Side-chain replacements in a minibinder against acyl-homoserine-lactone synthase

The target is acyl-homoserine-lactone synthase from Pseudomonas.

Target sequence: MKYLIDKRENISPRYLEGMHKLRASIFKDKKGWDVSIIADMEIDGYDALAPTYMLLIDDINENKVAGCWRILPTTGPYMLKDTFPNLLTTKKPPRAANIWELSRFAISASERGGFGFSNTAMKAIGHLIRHAHSQHVEKLITVTSVGVEKMLMKAGLELVRLGPPLTIGVERAIAVEVNLSNKTLDAVNAI

Starting binder: LKEYEKRVKNLTPEQRKELEETEKKFVYLILRGTEGDRLEAKQLFNKMLKIIGMPLYLEGWKPPQ

A model of the two together, with the target as the first chain:
Amino acid sequence: MKYLIDKRENISPRYLEGMHKLRASIFKDKKGWDVSIIADMEIDGYDALAPTYMLLIDDINENKVAGCWRILPTTGPYMLKDTFPNLLTTKKPPRAANIWELSRFAISASERGGFGFSNTAMKAIGHLIRHAHSQHVEKLITVTSVGVEKMLMKAGLELVRLGPPLTIGVERAIAVEVNLSNKTLDAVNAI
Amino acid sequence: LKEYEKRVKNLTPEQRKELEETEKKFVYLILRGTEGDRLEAKQLFNKMLKIIGMPLYLEGWKPPQ
């Protein structure tokens, strides 16, 4: 698996299309969410803000996007603050150059294998964390599931809840903050 | 997803044509545009939402209950 992290404008249209089609296939069943599908691509208003993306590119089929994350700076609009403010109860919305928000995590079905949180997903998270740390990021925030939160804690990442879990559609959603501490870095480097 | 599709189904032929034209412009811009195109991309996305009667981007937009 190859990794690409770049601003939207530096990613080829073929890769952007592949990412948005992957998102459509993964997020089409999110009940209670108003997801926009345009030409088989899942795109929302945050994508129009020229975010950064991390893409997982298949080693064999270099045209295939096998996974993605969206990275938004907390200095502008982001989903926890602007779409899911009810999930954030412990402090004011973060706004800092050294804090990023992650959203729209997707891994293709062929990479998940059907047995727990995949090694592919954990390696990708480790790569993202190392990259963010190299860019002087101190914290990552995300809205995720309680299940994913549990798996990240079990892997040794330092997490803080930003509010209680709430039901959104069919999932128990929770806002978490990952501290890019030595503990977190040691944990992802052991993967 | 269901709400977007439901609202598209209820459009007049004129509204569907306007939506389709707007979607083509948006898809081209979102795939090939630069950071300098963010305002236009947001405006096109909000135009699509307005045509189908959904809440506009960054005006308290929320998932349906």
């Amino acid at each position: 698996m190859k990794y690409l992290i770049d601003k939207r404008e530096n990613i080829s249209p073929r890769y952007l299309e592949g990412m948005h089609k992957l998102r459509a296939s993964i997020f089409k069943d999110k009940k209670g969410w108003d997801v926009s599908i345009i030409a088989d691509m899942e795109i929302d208003g945050y994508d129009a803000l020229a975010p950064t993306y991390m893409l997982l590119i298949d080693d064999i089929n270099e045209n295939k996007v096998a996974g993605c994350w969206r990275i938004l700076p907390t200095t502008g609009p982001y989903m926890l603050k602007d779409t899911f403010p009810n999930l954030l109860t412990t402090k004011k919305p973060p706004r800092a150059a050294n804090i990023w928000e992650l959203s729209r995590f997707a891994i293709s079905a062929s990479e998940r294998g059907g047995f727990g949180f995949s090694n592919t997903a954990m390696k990708a998270i480790g790569h993202l964390i190392r990259h963010a740390h190299s860019q002087h990021v101190e914290k990552l925030i995300t809205v995720t599931s309680v299940g994913v939160e549990k798996m990240l804690m079990k892997a040794g990442l330092e997490l803080v809840r930003l509010g209680p879990p709430l039901t959104i559609g069919v999932e128990r959603a929770i806002a978490v903050e990952v501290n890019l501490s030595n503990k977190t870095l040691d944990a992802v480097n052991a993967i | 997803l269901k709400e977007y599709e439901k609202r598209v189904k209820n459009l007049t032929p004129e509204q569907r044509k306007e939506l389709e034209e707007t979607e083509k412009k948006f898809v081209y811009l979102i795939l090939r545009g630069t950071e300098g195109d963010r305002l236009e991309a947001k405006q096109l996305f909000n135009k699509m939402l307005k045509i189908i009667g959904m809440p506009l981007y960054l005006e308290g937009w929320k998932p349906p209950q």

All structures and binding effects described here are computed predictions, not laboratory measurements.

1. Q: What does F45R/K62R do to the starting binder? A: It is predicted to weaken binding greatly. Binder F45, on helix 3, lies against target D44 and G45, while binder K62 has no lasting contact. The candidate cannot be placed reliably. Arginine may be a poor substitute for a flat, nonpolar ring, even beside an acidic residue, though neither replacement is tested alone.

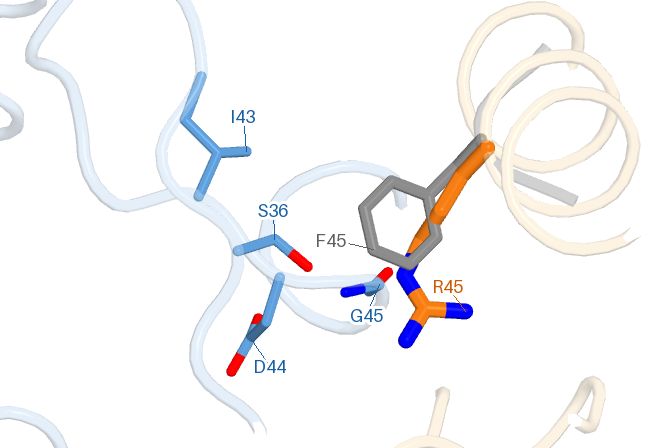
F45R overlaid on the parent pose, with the old side chain gray, the new one orange and target S36, I43, D44 and G45 blue. Dashes in these pictures mark polar contacts in a single prediction; the discussion ignores those that don't recur across predictions.

2. Q: How does E35F/M54Q compare with the parent sequence? A: Predicted binding is much weaker. Binder E35 hydrogen-bonds through its backbone to target E9, despite their like charges, and touches target A50. Binder M54 meets target D34. Removing the charge repulsion might seem helpful, but the pair yields no dependable pose to show what goes amiss.

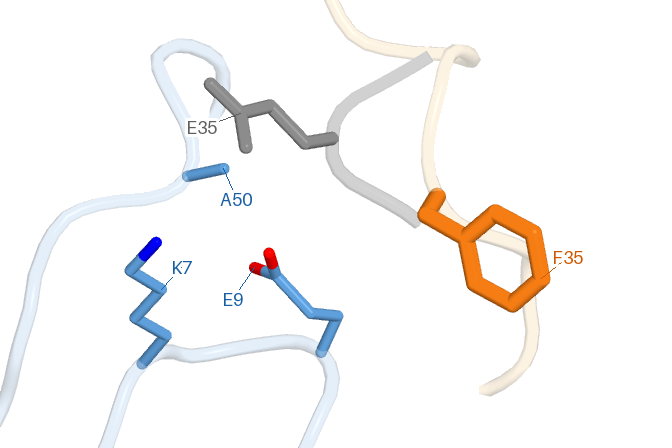
E35F beside target K7, E9 and A50.

3. Q: What follows from E23D/L58F? A: The pair is predicted to weaken binding sharply. Binder E23, on helix 2, rests against target I38, and binder loop residue L58 against target P77 and D82. Aspartate has less reach and phenylalanine needs more room, but with the new placement uncertain, either explanation is conjecture.

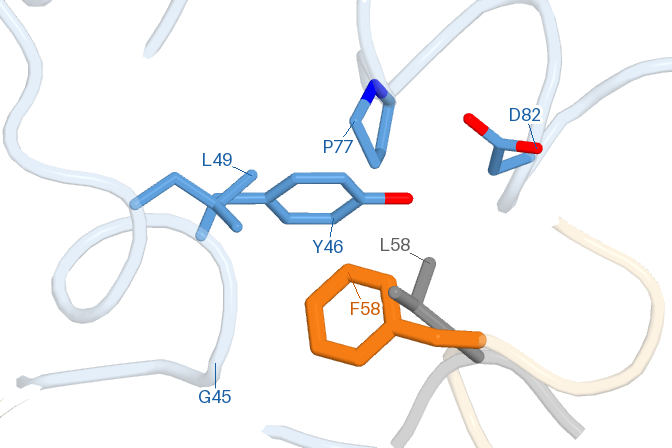
L58F near target Y46, L49, P77 and D82.

4. Q: How does F26D/Y57N fare? A: A large loss of binding is predicted. Binder F26 covers target I38 and I43, while binder Y57 lies against target G45 and Y46 and hydrogen-bonds to the G45 backbone. No reliable complex emerges. Putting a charge against two isoleucines is a plausible cause, although its effect is not isolated.

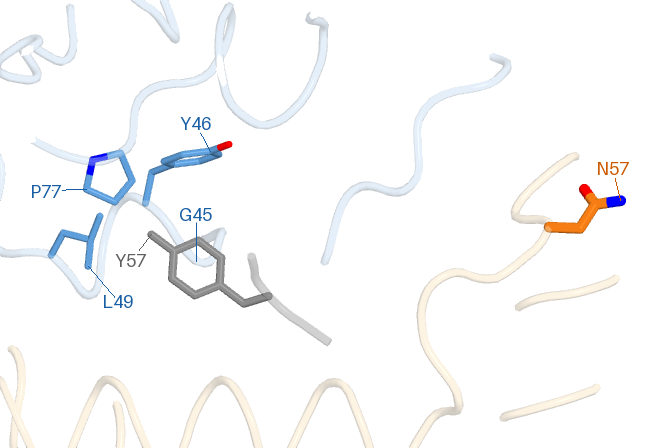
Y57N overlaid on the parent pose, with target G45, Y46, L49 and P77.

5. Q: What is the effect of T34K/W61H? A: These loop replacements are predicted to weaken binding severely. Binder T34 touches target E9, and binder W61 has no consistent partner. Lysine might be expected to suit the nearby glutamate, yet the candidate finds no convincing position. The contacts do not explain this.

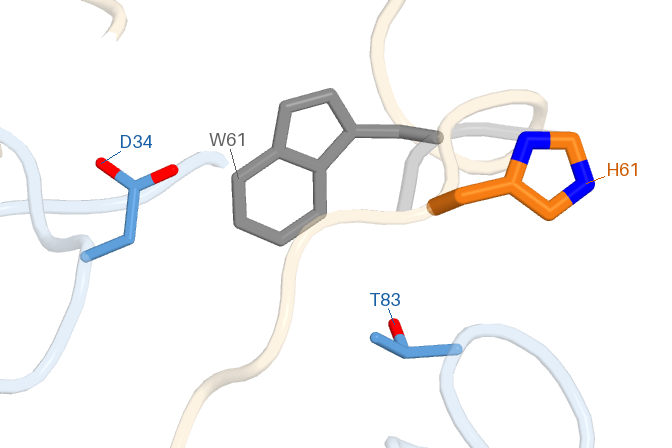
W61H with target D34 and T83.

6. Q: What happens with W61N/P63Y? A: Binding is predicted to weaken. Neither position in the binder's tail holds a steady contact before or after, but the binder shifts and its I30 gains target D47. An indirect effect on the tail's shape is possible.

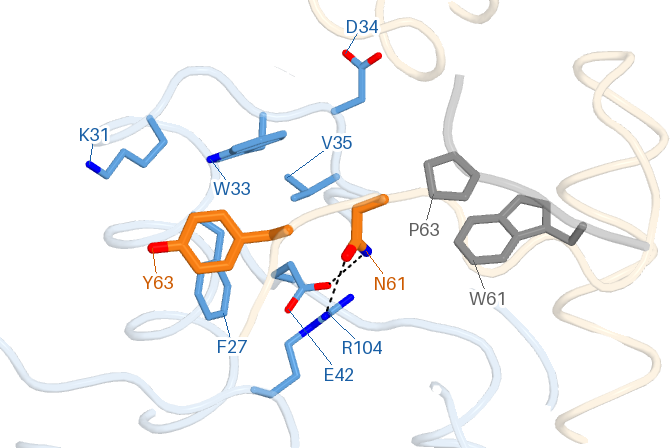
W61N/P63Y near target W33, D34 and V35, with the old binder overlaid on the new pose.

7. Q: Where does F45N/Y57S stand against the parent sequence? A: It falls far below in predicted binding. Both original binder rings lie against target G45, with F45 also reaching target D44 and Y57 target Y46. With small polar groups in their place, the pose is unresolved. Losing both rings at once may leave too little covering this patch.

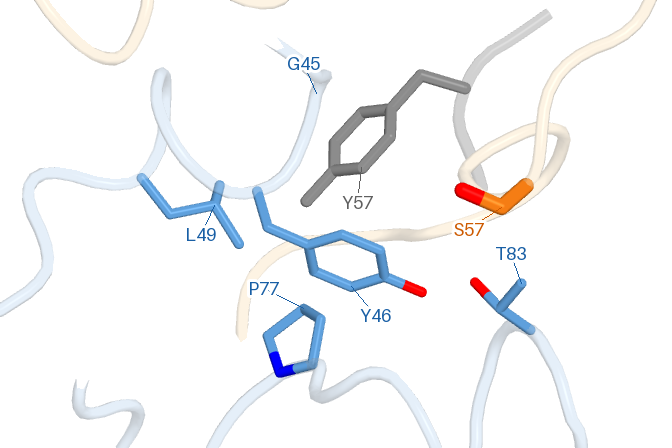
Y57S overlaid on the parent pose, beside target G45, Y46 and L49.

8. Q: How does binding respond to E3K/A41F? A: It is predicted to weaken greatly. Binder E3, on helix 1, has no regular contact, whereas binder A41, on helix 3, meets target A48. A phenyl ring may not fit where two alanines approach, but there is no trustworthy pose to confirm a clash.

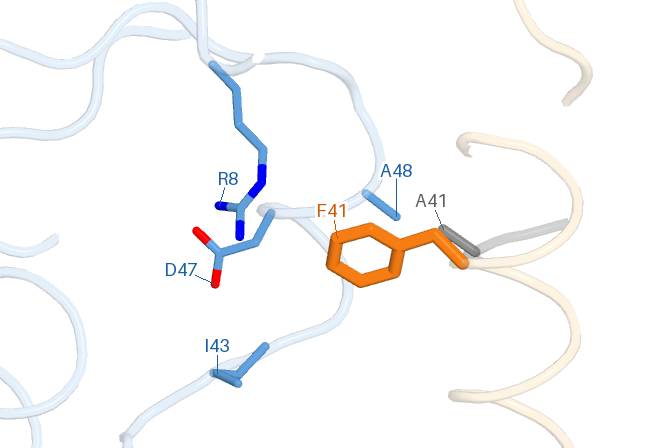
A41F among target R8, I43, D47 and A48.

9. Q: What does M54Q/P64I do? A: This candidate is predicted to weaken binding substantially. Binder M54 rests on target D34, which Q54 only grazes, and binder position 64 has no steady partner in either form. Binder T34 also loses target E9. Both candidates containing M54Q fare badly, hinting that methionine is useful, but these modest contact changes hardly explain so large a drop.

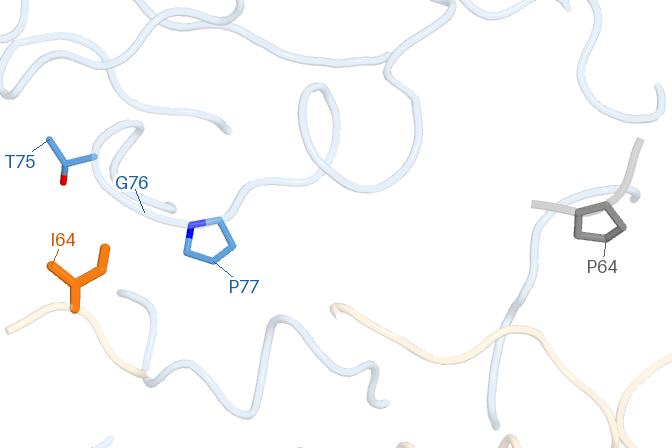
P64I near target T75, G76 and P77, with the old binder overlaid on the new pose.

10. Q: What comes of F45N/P64E? A: Weaker binding is predicted. Binder N45 only brushes target G45 and loses the ring's contact with target D44, while binder position 64 stays unengaged. The binder shifts: its F26 trades target I38 for D44, and its L1 leaves target K28 and I37. A larger nonpolar residue at binder position 45 probably helps set the orientation.

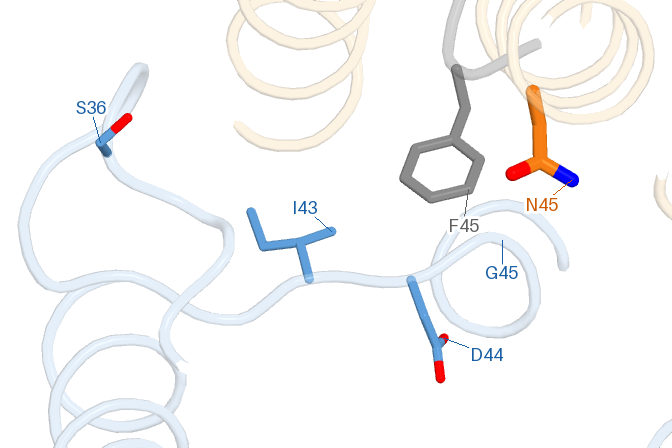
F45N beside target S36, I43, D44 and G45.

11. Q: How does K2T/K42V fare? A: It is predicted to strengthen binding greatly and becomes the parent sequence. Binder K2 has no stable contact, but T2 settles against target V35. Binder V42 skims target A48 and L49, much as K42 skims A48. Elsewhere, binder Y4 gains target I38 and binder I30 gains target D47, though binder L1 and T34 lose contacts. Short, uncharged side chains may suit these nonpolar spots better than lysine, but the credit cannot be divided.

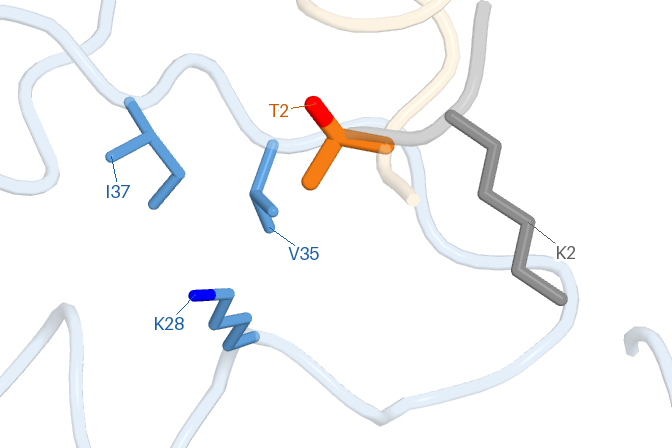
K2T with target K28, V35 and I37.

12. Q: What is the effect of R32E/R38M? A: Predicted binding is essentially unchanged, so the parent sequence stays. Binder position 32 still touches target P13 despite the charge reversal, and binder M38 lies on target L49 and A50 as R38 does. This suggests that both arginines contribute through their hydrocarbon stems more than their charges.

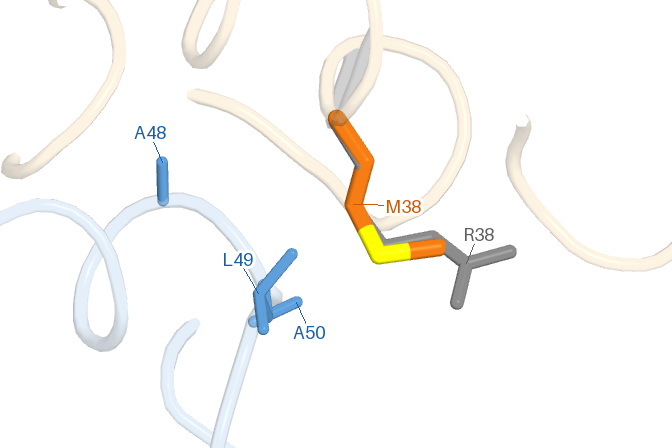
R38M beside target A48, L49 and A50.

13. Q: What happens with L19Y/Y57S? A: The pair is predicted to strengthen binding, and both replacements are carried forward. On binder helix 2, L19 has no steady partner and Y19 just reaches target I38. Binder S57 only grazes target G45, giving up tyrosine's packing and hydrogen bonds with target G45 and Y46. The benefit may arise elsewhere: binder T2 moves from target V35 to K28, binder Y4 adds target I37, and binder L29 forms a backbone hydrogen bond to target R8. Y57 is thus dispensable in this binder, which, unlike candidate 7, retains F45.

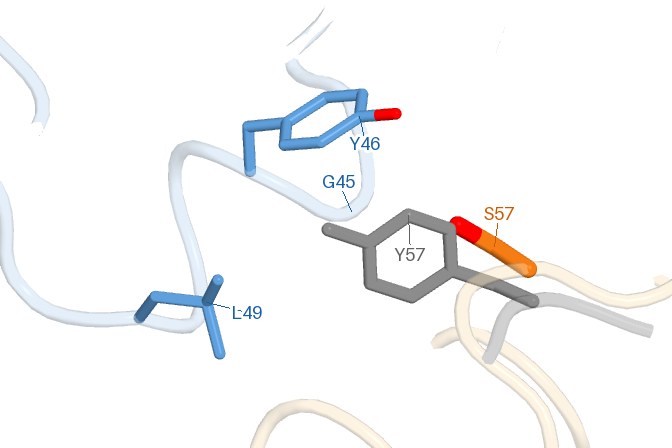
Y57S with target G45, Y46 and L49.

14. Q: How does T2V/V27K compare with the parent sequence? A: Binding is predicted to weaken sharply. Binder V2 loses threonine's contact with target K28 and merely brushes target I168. Binder V27 sits against target M41, whereas K27 lies on target I38 and I43. The binder moves, and its Y4 leaves target S36, I37 and I38. A charge on this nonpolar patch could be responsible, as could losing threonine's hydroxyl.

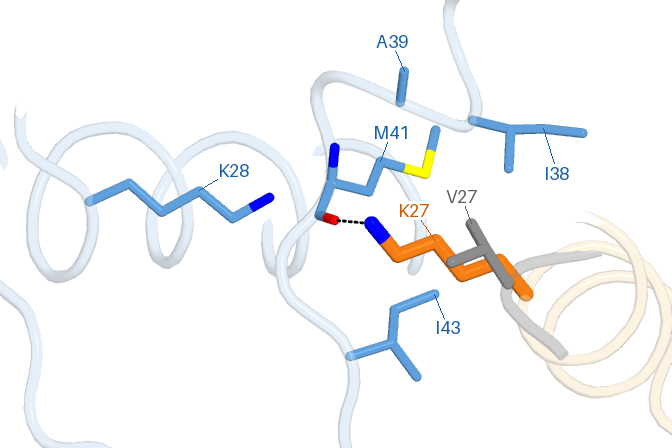
V27K near target I38, M41 and I43, with the old binder overlaid on the new pose.

15. Q: What follows from V42L/F45I? A: Predicted binding stays about level, and neither replacement is kept. Binder L42 reaches target G45 and A48, where valine makes only glancing contact. Binder I45 retains target I38 and D44 but loses the ring's contacts with target S36 and G45. Nonpolar bulk may suffice here, or the longer leucine may offset the smaller isoleucine.

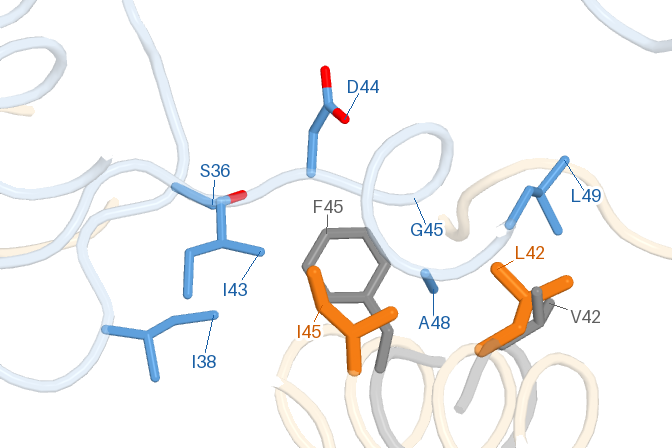
V42L/F45I with target S36, I38, D44, G45 and A48.

The best design overall is candidate 13, which carries K2T/L19Y/K42V/Y57S and is predicted to bind far more strongly than the starting binder.

Final sequence: LTEYEKRVKNLTPEQRKEYEETEKKFVYLILRGTEGDRLEAVQLFNKMLKIIGMPLSLEGWKPPQ

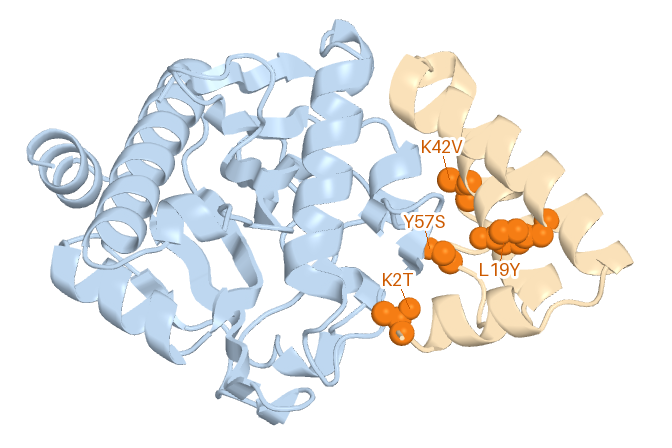
The final complex, with the target pale blue, the binder pale orange and the side chains changed by K2T/L19Y/K42V/Y57S as orange spheres.

The predictions favor nonpolar coverage of target I38, M41, I43 and A48. The binder supplies it with aromatic Y4 and F26, aliphatic V27 and I30, small A41 and a bulky hydrophobe at position 45, either phenylalanine or isoleucine paired with L42. Around this core, binder L58 and W61 cover target L49 and P77, binder E5 forms a salt bridge with target K28, and backbone hydrogen bonds reach target R8 and E9. Threonine and valine together are preferred to lysines at binder positions 2 and 42, and Y19 with S57 adds to the predicted gain. Binder positions 32 and 38 appear more tolerant.

Since every replacement is tested in a pair, what to avoid is an inference: charges at binder positions 26 and 27, polar or charged residues at 45, a large ring at 41, and possibly the loss of binder M54 or W61.